# Reading a Binder Against a DUF982 Domain: Worked Questions

The target is a DUF982 domain-containing protein from Mesorhizobium.

Target sequence: MLRVPQSQFLGPEDLAICQRVFDQICADAMLDRDSTDSQALALTVLTFFQRGAVDHDELLAAVLSRLEEFTKPRGEN

Starting binder: MSEEERERRRRILRQRLTFALYILRHLKEQYKEEFGGDDEAVRRAISRNANEFIEYFRENMDDVDEDLVEEFREKVENL

This is the structural model for those sequences.
């Protein structure tokens, strides 16, 4: 059975989960919350939330794993 | 309440509203795809979402400055 992606209405409790993850990463990475990088982070957080990572710890891990791909080249080639 | 604590609460609210605005901006793009260019339907969905976020902040924060809420509403209208 394929997982059916849906356009998901984002409730306020969902916003709160996304915001906690966003705030933690901004703090850890020393990102200015008004920066272009922080806006891109917000999109990343929302994207993974909408893909089903709706638990705080799951969402945080998913977003951090994505960021590691950008900052750490994969050992290939 | 100290002036320092008042400024801290105001800063926190501003941060939460800024994040909510970023989220609504991205949701708007998704709604545009979903509603097939029906600009009125997109506007209604975004307005509904924004109002739900505002009510949540009012229910879960002790001292919500309404001037900041009104700034947020204006920014949402301009998305």
């Amino acid at each position: 059975m394929l997982r059916v992606p849906q356009s998901q209405f984002l409730g306020p409790e969902d916003l709160a989960i996304c915001q906690r993850v966003f705030d933690q990463i901004c703090a850890d990475a020393m990102l200015d919350r008004d920066s272009t990088d922080s806006q891109a982070l917000a999109l990343t957080v929302l994207t993974f939330f909408q893909r089903g990572a709706v638990d705080h710890d799951e969402l945080l891990a998913a977003v951090l794993s994505r960021l590691e791909e950008f900052t750490k080249p994969r050992g290939e080639n | 309440m100290s002036e320092e604590e008042r400024e801290r609460r105001r800063r926190i609210l501003r941060q939460r509203l800024t994040f909510a605005l970023y989220i609504l901006r991205h949701l708007k793009e998704q709604y545009k795809e979903e509603f097939g260019g029906d600009d009125e339907a997109v506007r209604r969905a975004i307005s509904r979402n924004a109002n739900e976020f505002i009510e949540y902040f009012r229910e879960n924060m002790d001292d919500v400055d309404e001037d900041l809420v009104e700034e947020f509403r204006e920014k949402v209208e301009n998305l």

Everything below is computed, not measured: the structures are modelled, and binding effects are judged in silico by how well a model rates each interface.

## L to Y at position 27, E to Y at position 52

Q: Two replacements go into the starting binder, which serves as the first parent (the best design so far): L to Y at position 27 in helix 1, and E to Y at position 52 in helix 2. Give a verdict on predicted binding: tighter, looser, or the same?

A: Looser, and by a large margin in the prediction. The parent stays. In the parent, L27 rests against the target's L46, while E52 only grazes the target's P12. With both tyrosines in place, the model finds no placement it trusts, so there are no new contacts to read. Tyrosine is much bulkier than leucine and may not fit at position 27, but the pair can't be separated.

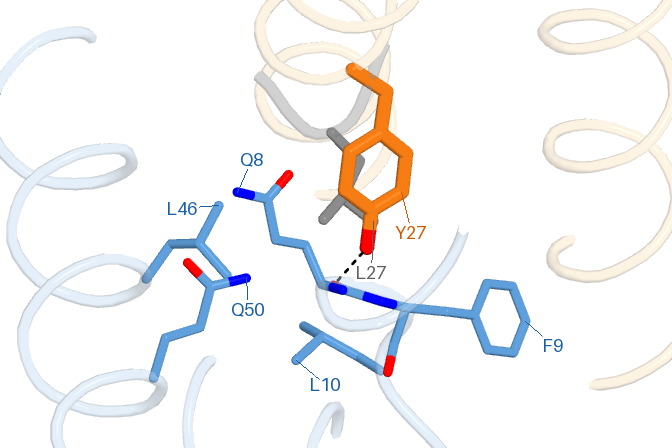
Close-up of L to Y at position 27, with the old side chain in gray, the new one in orange and target residues Q8, F9, L10, L46 and Q50 in blue. The close-ups each come from a single predicted structure, whose polar contacts are dashed; some don't hold up in repeat predictions, and the text doesn't count them.

## R to M at position 16, F to Y at position 53

Q: The same parent now takes R to M at position 16 in helix 1 and F to Y at position 53 in helix 2. Sort the design into one of three bins: predicted stronger binder, predicted weaker binder, or no predicted change.

A: Predicted weaker binder, with a large drop. The parent is kept. Its R16 lies along the target's Q19, and its F53 touches the target's L10, P12 and L15. The new design has no reliable modelled pose. One possible reason is that methionine gives up arginine's positive charge; the tyrosine, still aromatic, is the milder replacement on paper. The result itself doesn't say which one matters.

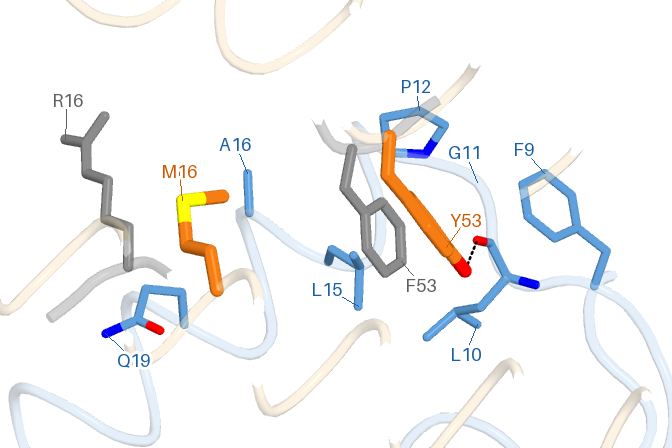
Close-up of R to M at position 16 and F to Y at position 53, near target residues F9, L10, G11, P12, L15, A16 and Q19.

## R to A at position 16, I to Y at position 23

Q: Both replacements here are in helix 1: R to A at position 16 and I to Y at position 23. Going by the prediction, would you keep this design or drop it?

A: Drop it; predicted binding suffers badly. The parent is unchanged. Its I23 sits against the target's L15 and L46, and its R16 against the target's Q19. Once both are replaced, the modelled complex is no longer confident. Alanine strips position 16 of its length and charge, while tyrosine brings extra bulk and a polar hydroxyl to a spot facing two leucines. Either could plausibly hurt, and nothing here tells them apart.

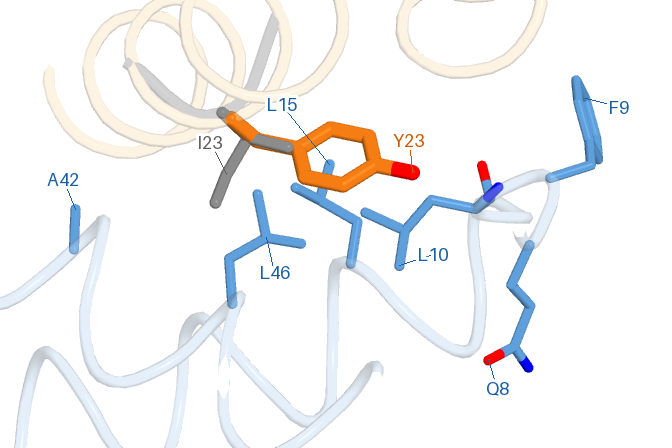
Close-up of I to Y at position 23, laid onto the earlier design's pose, near target residues Q8, F9, L10, L15, A42 and L46.

## E to L at position 34, A to T at position 45

Q: The parent receives E to L at position 34, in helix 1, and A to T at position 45, in helix 2. Is this design predicted to bind the target less well than the parent?

A: No; better binding is predicted, and this design becomes the new parent. E34 hydrogen-bonds to the target's S7. L34 gives that up and rests against the target's P5 instead, a sensible match, since both side chains are apolar. Position 45 has no steady contact with the target before or after. Elsewhere, the binder's Y31 now touches the target's F9. The leucine has the clearer contact change, but the two replacements arrive together and share the credit.

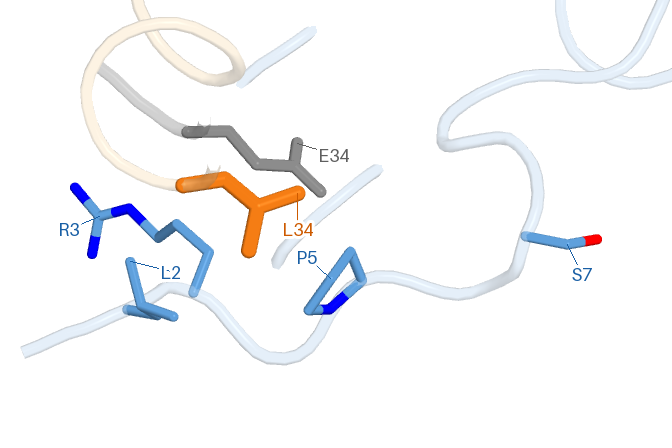
Close-up of E to L at position 34, near target residues L2, R3, P5 and S7.

## Y to R at position 31, F to W at position 53

Q: Next come Y to R at position 31 in helix 1 and F to W at position 53 in helix 2. Is predicted binding tighter, looser, or the same?

A: Looser, by prediction, so the parent stays. The contacts alone would suggest otherwise. R31 still touches the target's F9, as Y31 does, and adds a hydrogen bond to the backbone of the target's Q8. W53 keeps the target's P12 and L15, reaches L10 and hydrogen-bonds to L10's backbone. The binder's I23 gains the target's A42, while its F57 loses L15. That one lost contact hardly accounts for the drop, and the contacts leave the result unexplained.

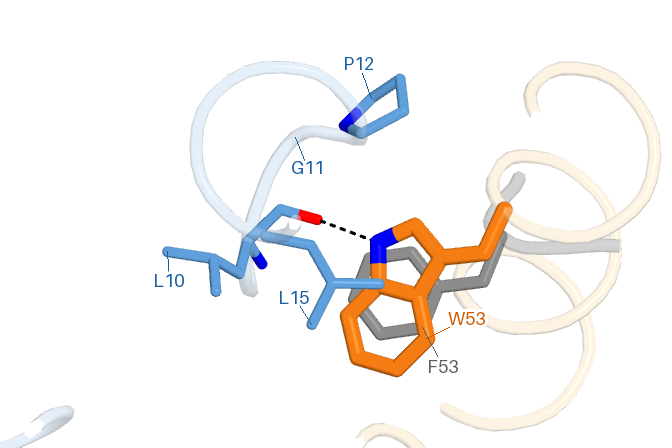
Close-up of F to W at position 53, near target residues L10, G11, P12 and L15.

## Y to F at position 22, Y to E at position 31

Q: Two tyrosines of helix 1 change: Y to F at position 22 and Y to E at position 31. Which bin fits: predicted stronger binder, predicted weaker binder, or no predicted change?

A: Predicted weaker binder, and the parent is retained. F22 still lies against the target's Q39 and A42, but without a hydroxyl it loses the hydrogen bond Y22 makes to the backbone of the target's R33. At position 31, the tyrosine's contact with the target's F9 disappears, and the glutamate comes only marginally near Q8. The binder's N49 picks up F9 instead. A charged glutamate is probably a poorer neighbor for F9 than an aromatic ring, though the two losses are not separated.

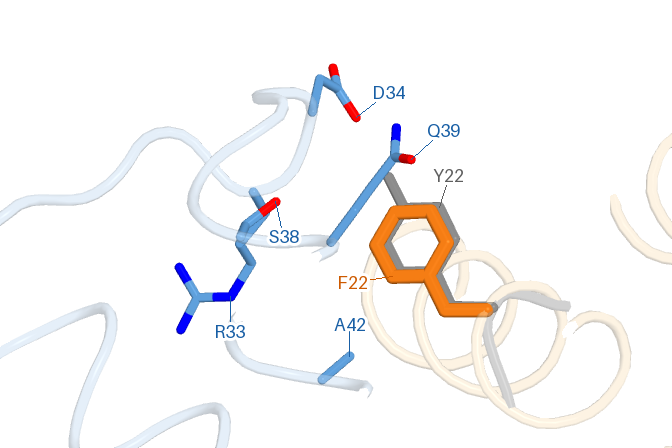
Close-up of Y to F at position 22, near target residues R33, D34, S38, Q39 and A42.

## F to S at position 19, Y to Q at position 22

Q: Helix 1 now takes F to S at position 19 and Y to Q at position 22. On predicted binding, keep the design or drop it?

A: Drop it; the predicted loss is large, and the parent carries on. F19 touches five target residues: L15, C18, Q19, F22 and A42. S19 keeps only Q19 and F22, adding a hydrogen bond to the target's D23. Q22 retains the hydrogen bond to R33's backbone but trades Q39 and A42 for F22. The binder's whole pose shifts, and its A20 and I23 both lose the target's L15. Serine is small and polar, so it likely cannot fill the apolar space a phenylalanine occupies.

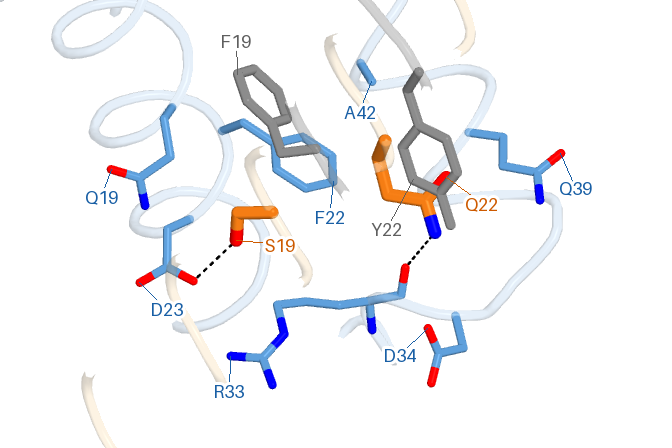
Close-up of F to S at position 19 and Y to Q at position 22, near target residues Q19, F22, D23, R33, D34, Q39 and A42.

## F to V at position 19, F to K at position 53

Q: One phenylalanine in each helix is replaced: F to V at position 19 and F to K at position 53. Is the predicted binding weaker than the parent's?

A: Yes, the predicted binding is much weaker, and the parent holds its place. F19 has its five target neighbors, and F53 rests against the target's P12 and L15. The new design yields no dependable pose, so its contacts cannot be compared. Both replacements remove an aromatic ring, and lysine also puts a charge beside apolar residues. That fits the outcome without showing how much each contributes.

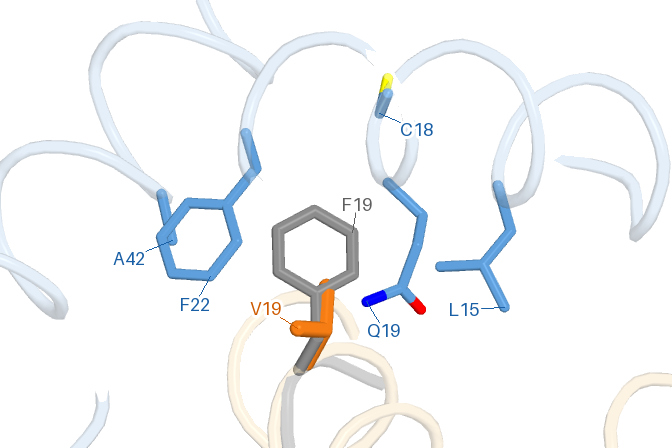
Close-up of F to V at position 19, laid onto the earlier design's pose, near target residues L15, C18, Q19, F22 and A42.

## E to D at position 52, F to L at position 53

Q: Neighbors in helix 2 change together: E to D at position 52 and F to L at position 53. What is the verdict on predicted binding: tighter, looser, or the same?

A: Looser, and markedly so in the model's view. The parent remains. E52 has only a marginal approach to the target's P12, whereas F53 touches both P12 and L15. The replacement pair leaves the model without a confident pose. E to D keeps the charge and only shortens the side chain; F to L keeps the apolar character but loses the ring. The missing ring is the likelier cause, though only by inference.

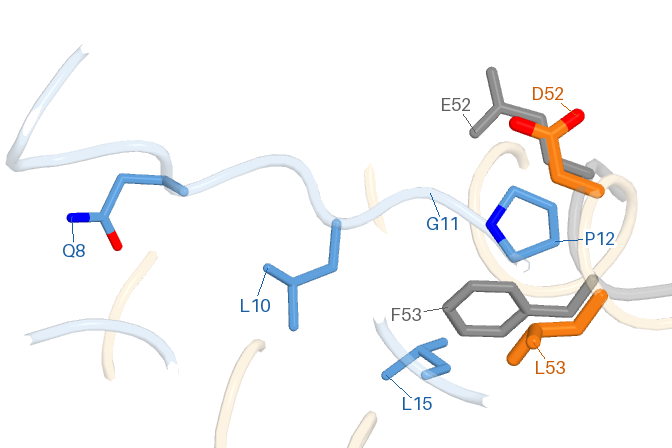
Close-up of E to D at position 52 and F to L at position 53, near target residues Q8, L10, G11, P12 and L15.

## Y to L at position 22, E to K at position 33

Q: Helix 1 takes Y to L at position 22 and E to K at position 33. Which is it: predicted stronger binder, predicted weaker binder, or no predicted change?

A: No change worth the name is predicted, so the parent is not replaced. L22 still touches the target's Q39 and A42 but cannot make Y22's hydrogen bond to R33's backbone. Position 33 has no steady contact with either side chain. Nearby, the binder's L27 swaps the target's L46 for L10, and its Y31 loses F9. An apolar side chain seems able to serve at position 22 without the hydroxyl, at least in this pairing.

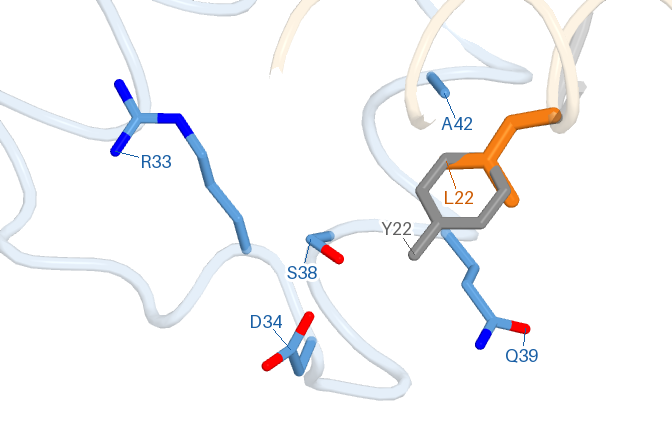
Close-up of Y to L at position 22, near target residues R33, D34, S38, Q39 and A42.

## R to K at position 16, F to Y at position 53

Q: The parent takes R to K at position 16 in helix 1 and F to Y at position 53 in helix 2. By the prediction, keep the design or drop it?

A: Keep it; predicted binding improves, and this is the new parent. K16 holds the arginine's place against the target's Q19 and keeps its positive charge. Y53 still touches the target's P12 and L15, and its side chain adds a hydrogen bond to L10's backbone. There are costs: the binder's A20 and F57 lose L15, and N49 moves its hydrogen bond from L10's backbone to F9's. The tyrosine's added polar contact may help, but the gain belongs to the pair.

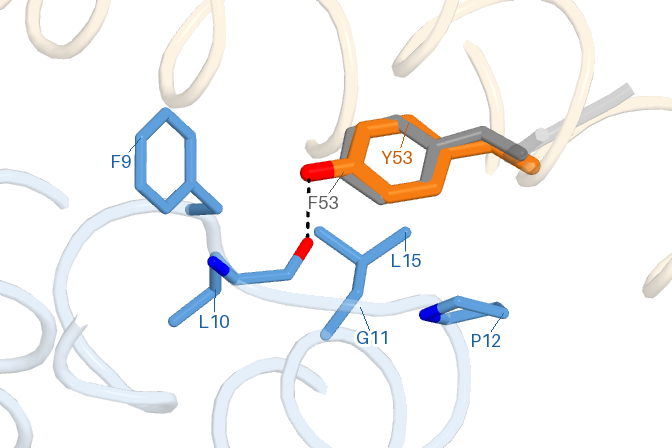
Close-up of F to Y at position 53, near target residues F9, L10, G11, P12 and L15.

## I to Y at position 23, Y to N at position 53

Q: Now I to Y at position 23 in helix 1 joins Y to N at position 53 in helix 2. Is this design predicted to bind less well than the parent?

A: Yes, the predicted binding is far weaker, and the parent stands. I23 sits against the target's L15 and L46; Y53 touches P12 and L15 and hydrogen-bonds to L10's backbone. The model cannot place the new design with confidence. Asparagine is small and polar, without the ring, and tyrosine is bulkier than isoleucine. Both are plausible faults, and they are not isolated here.

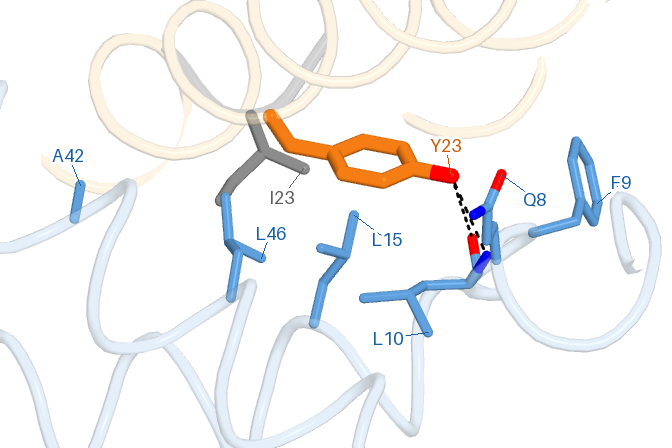
Close-up of I to Y at position 23, near target residues Q8, F9, L10, L15, A42 and L46.

## Y to I at position 22, H to R at position 26

Q: Two helix 1 positions one turn apart change: Y to I at position 22 and H to R at position 26. Is predicted binding tighter, looser, or the same?

A: Tighter, according to the prediction, and this design becomes the parent. I22 loses the hydrogen bond to R33's backbone and the contact with the target's A42, but keeps Q39 and gains L43. R26 keeps H26's contact with L43 and adds L46. The binder's Y31 also gains the target's Q8. Arginine's longer side chain plausibly accounts for the wider contact at position 26, though the improvement cannot be divided between the two.

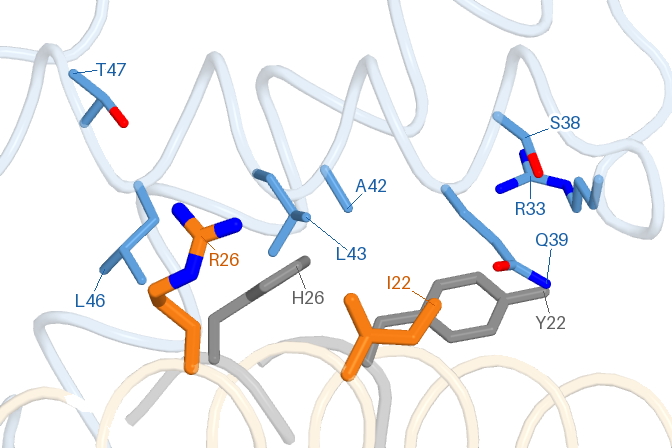
Close-up of Y to I at position 22 and H to R at position 26, near target residues R33, S38, Q39, A42, L43, L46 and T47.

## Q to E at position 15, K to N at position 16

Q: Adjacent residues in helix 1 are replaced: Q to E at position 15 and K to N at position 16. Predicted stronger binder, predicted weaker binder, or no predicted change?

A: Predicted weaker binder, with a large fall, so the parent is kept. Yet the contacts look richer. E15 still touches the target's R33 and adds a salt bridge to it. N16 still touches the target's Q19 and gains a hydrogen bond with it. Nothing in these contacts explains the result, which is a useful warning that an extra polar contact need not mean better predicted binding.

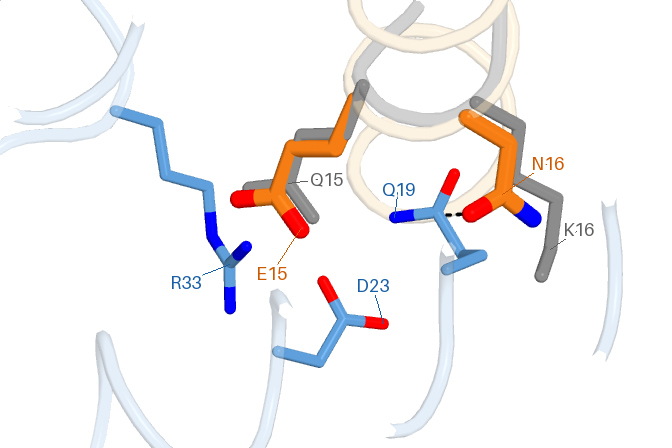
Close-up of Q to E at position 15 and K to N at position 16, near target residues Q19, D23 and R33.

## F to I at position 19, Y to V at position 53

Q: F to I at position 19 in helix 1 is paired with Y to V at position 53 in helix 2. Judged by predicted binding, keep the design or drop it?

A: Drop it; predicted binding suffers severely, and the parent is unchanged. F19 covers the target's L15, C18, Q19, F22 and A42, while Y53 touches P12 and L15 and hydrogen-bonds to L10's backbone. No trustworthy pose emerges after the change. Isoleucine and valine are apolar, but neither has an aromatic ring, which suggests that greasiness alone may not suffice at these two positions.

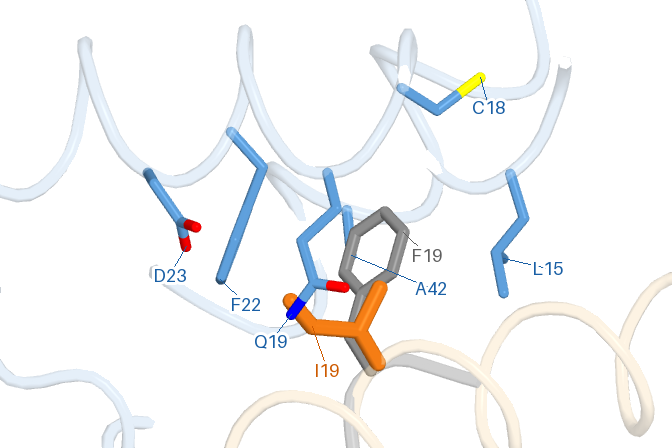
Close-up of F to I at position 19, laid onto the earlier design's pose, near target residues L15, C18, Q19, F22, D23 and A42.

## Q to N at position 15, N to Q at position 49

Q: The parent takes Q to N at position 15 in helix 1 and N to Q at position 49 in helix 2. Is the predicted binding weaker than the parent's?

A: No, the predicted binding is comparable, and the parent stays in place. N15 still touches the target's R33, and the binder's own backbone there now hydrogen-bonds to the target's Q19. Q49 hydrogen-bonds to L10's backbone, where N49 uses F9's. The binder's E52 loses its contact with P12. Both replacements keep a neutral amide side chain, which fits so small an effect.

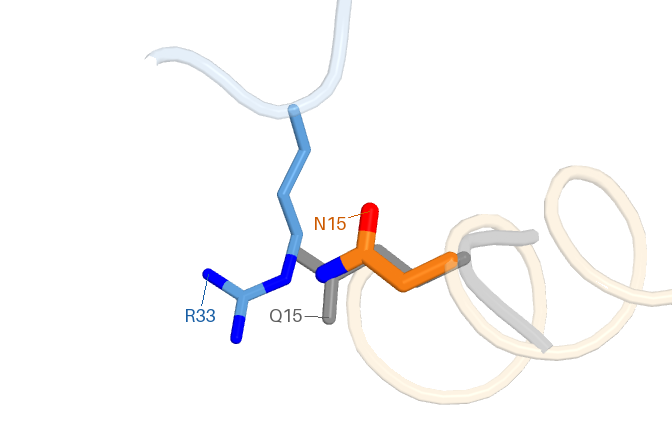
Close-up of Q to N at position 15, near target residue R33.

## I to V at position 22, Y to G at position 31

Q: Helix 1 receives I to V at position 22 and Y to G at position 31. Is predicted binding tighter, looser, or the same?

A: Looser, in the prediction, and the parent is retained. V22 keeps the target's L43 but loses Q39. Y31 touches Q8 and F9 and hydrogen-bonds to Q8's backbone; G31 has no side chain to do any of this, and no steady contact remains. The binder's N49 also loses its hydrogen bond to F9's backbone. The missing tyrosine is the larger visible change, but the shorter side chain at position 22 may contribute.

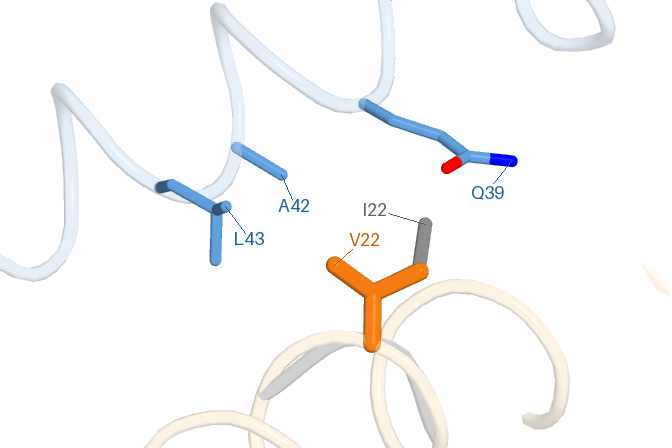
Close-up of I to V at position 22, near target residues Q39, A42 and L43.

## The Full Design

The overall best is the design that introduces I22 and R26. It also carries L34, T45, K16 and Y53 from earlier parents, and it is predicted to bind far better than the starting binder.

Best design: MSEEERERRRRILRQKLTFALIILRRLKEQYKELFGGDDEAVRRTISRNANEYIEYFRENMDDVDEDLVEEFREKVENL

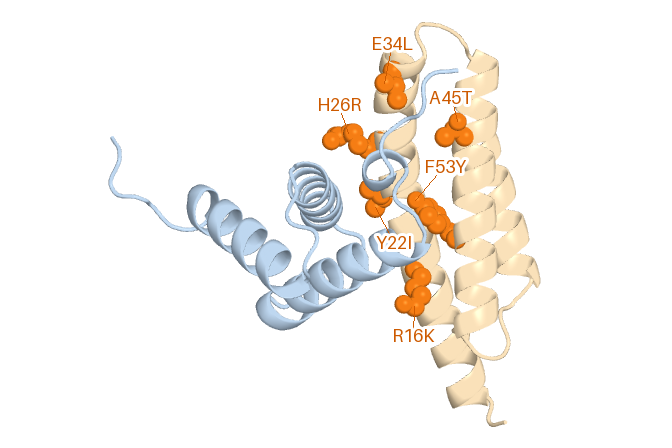
The whole final complex, with the target in pale blue, the binder in pale orange and the side chains that differ from the start as orange spheres.

## What This Target Wants from a Binder

The predictions favor an aromatic anchor in each helix. At position 19, phenylalanine meets the target's L15, C18, Q19, F22 and A42; serine, valine and isoleucine all accompany large predicted losses. At position 53, facing L10, P12 and L15, tyrosine is in the best design, though it also appears in one design that falls far behind, beside methionine at position 16. Lysine, leucine, asparagine and valine at position 53 all fare far worse, and tryptophan fares worse. Every one of these tests includes a second replacement, so the pattern is stronger than any single case.

Around these anchors, position 23 appears to want isoleucine against L15 and L46; tyrosine fares far worse there twice, each time with a partner change. Position 22 accepts apolar side chains: isoleucine is in the best design and leucine holds even, so the tyrosine's hydrogen bond looks dispensable. At position 31, tyrosine is preferred for Q8 and F9, since arginine, glutamate and glycine all appear in designs with weaker predictions.

Position 16, beside Q19, seems to need a long, positively charged side chain. Lysine succeeds, while methionine, alanine and asparagine occur only in designs that fall far behind. Arginine at position 26, across L43 and L46, and leucine at position 34, near P5, are both favored, with credit shared with their partners.

What the predictions advise against is removing the rings at positions 19 and 53, adding bulk at position 23, or giving up the positive charge at position 16. They also caution against choosing a replacement merely because it adds a hydrogen bond or salt bridge.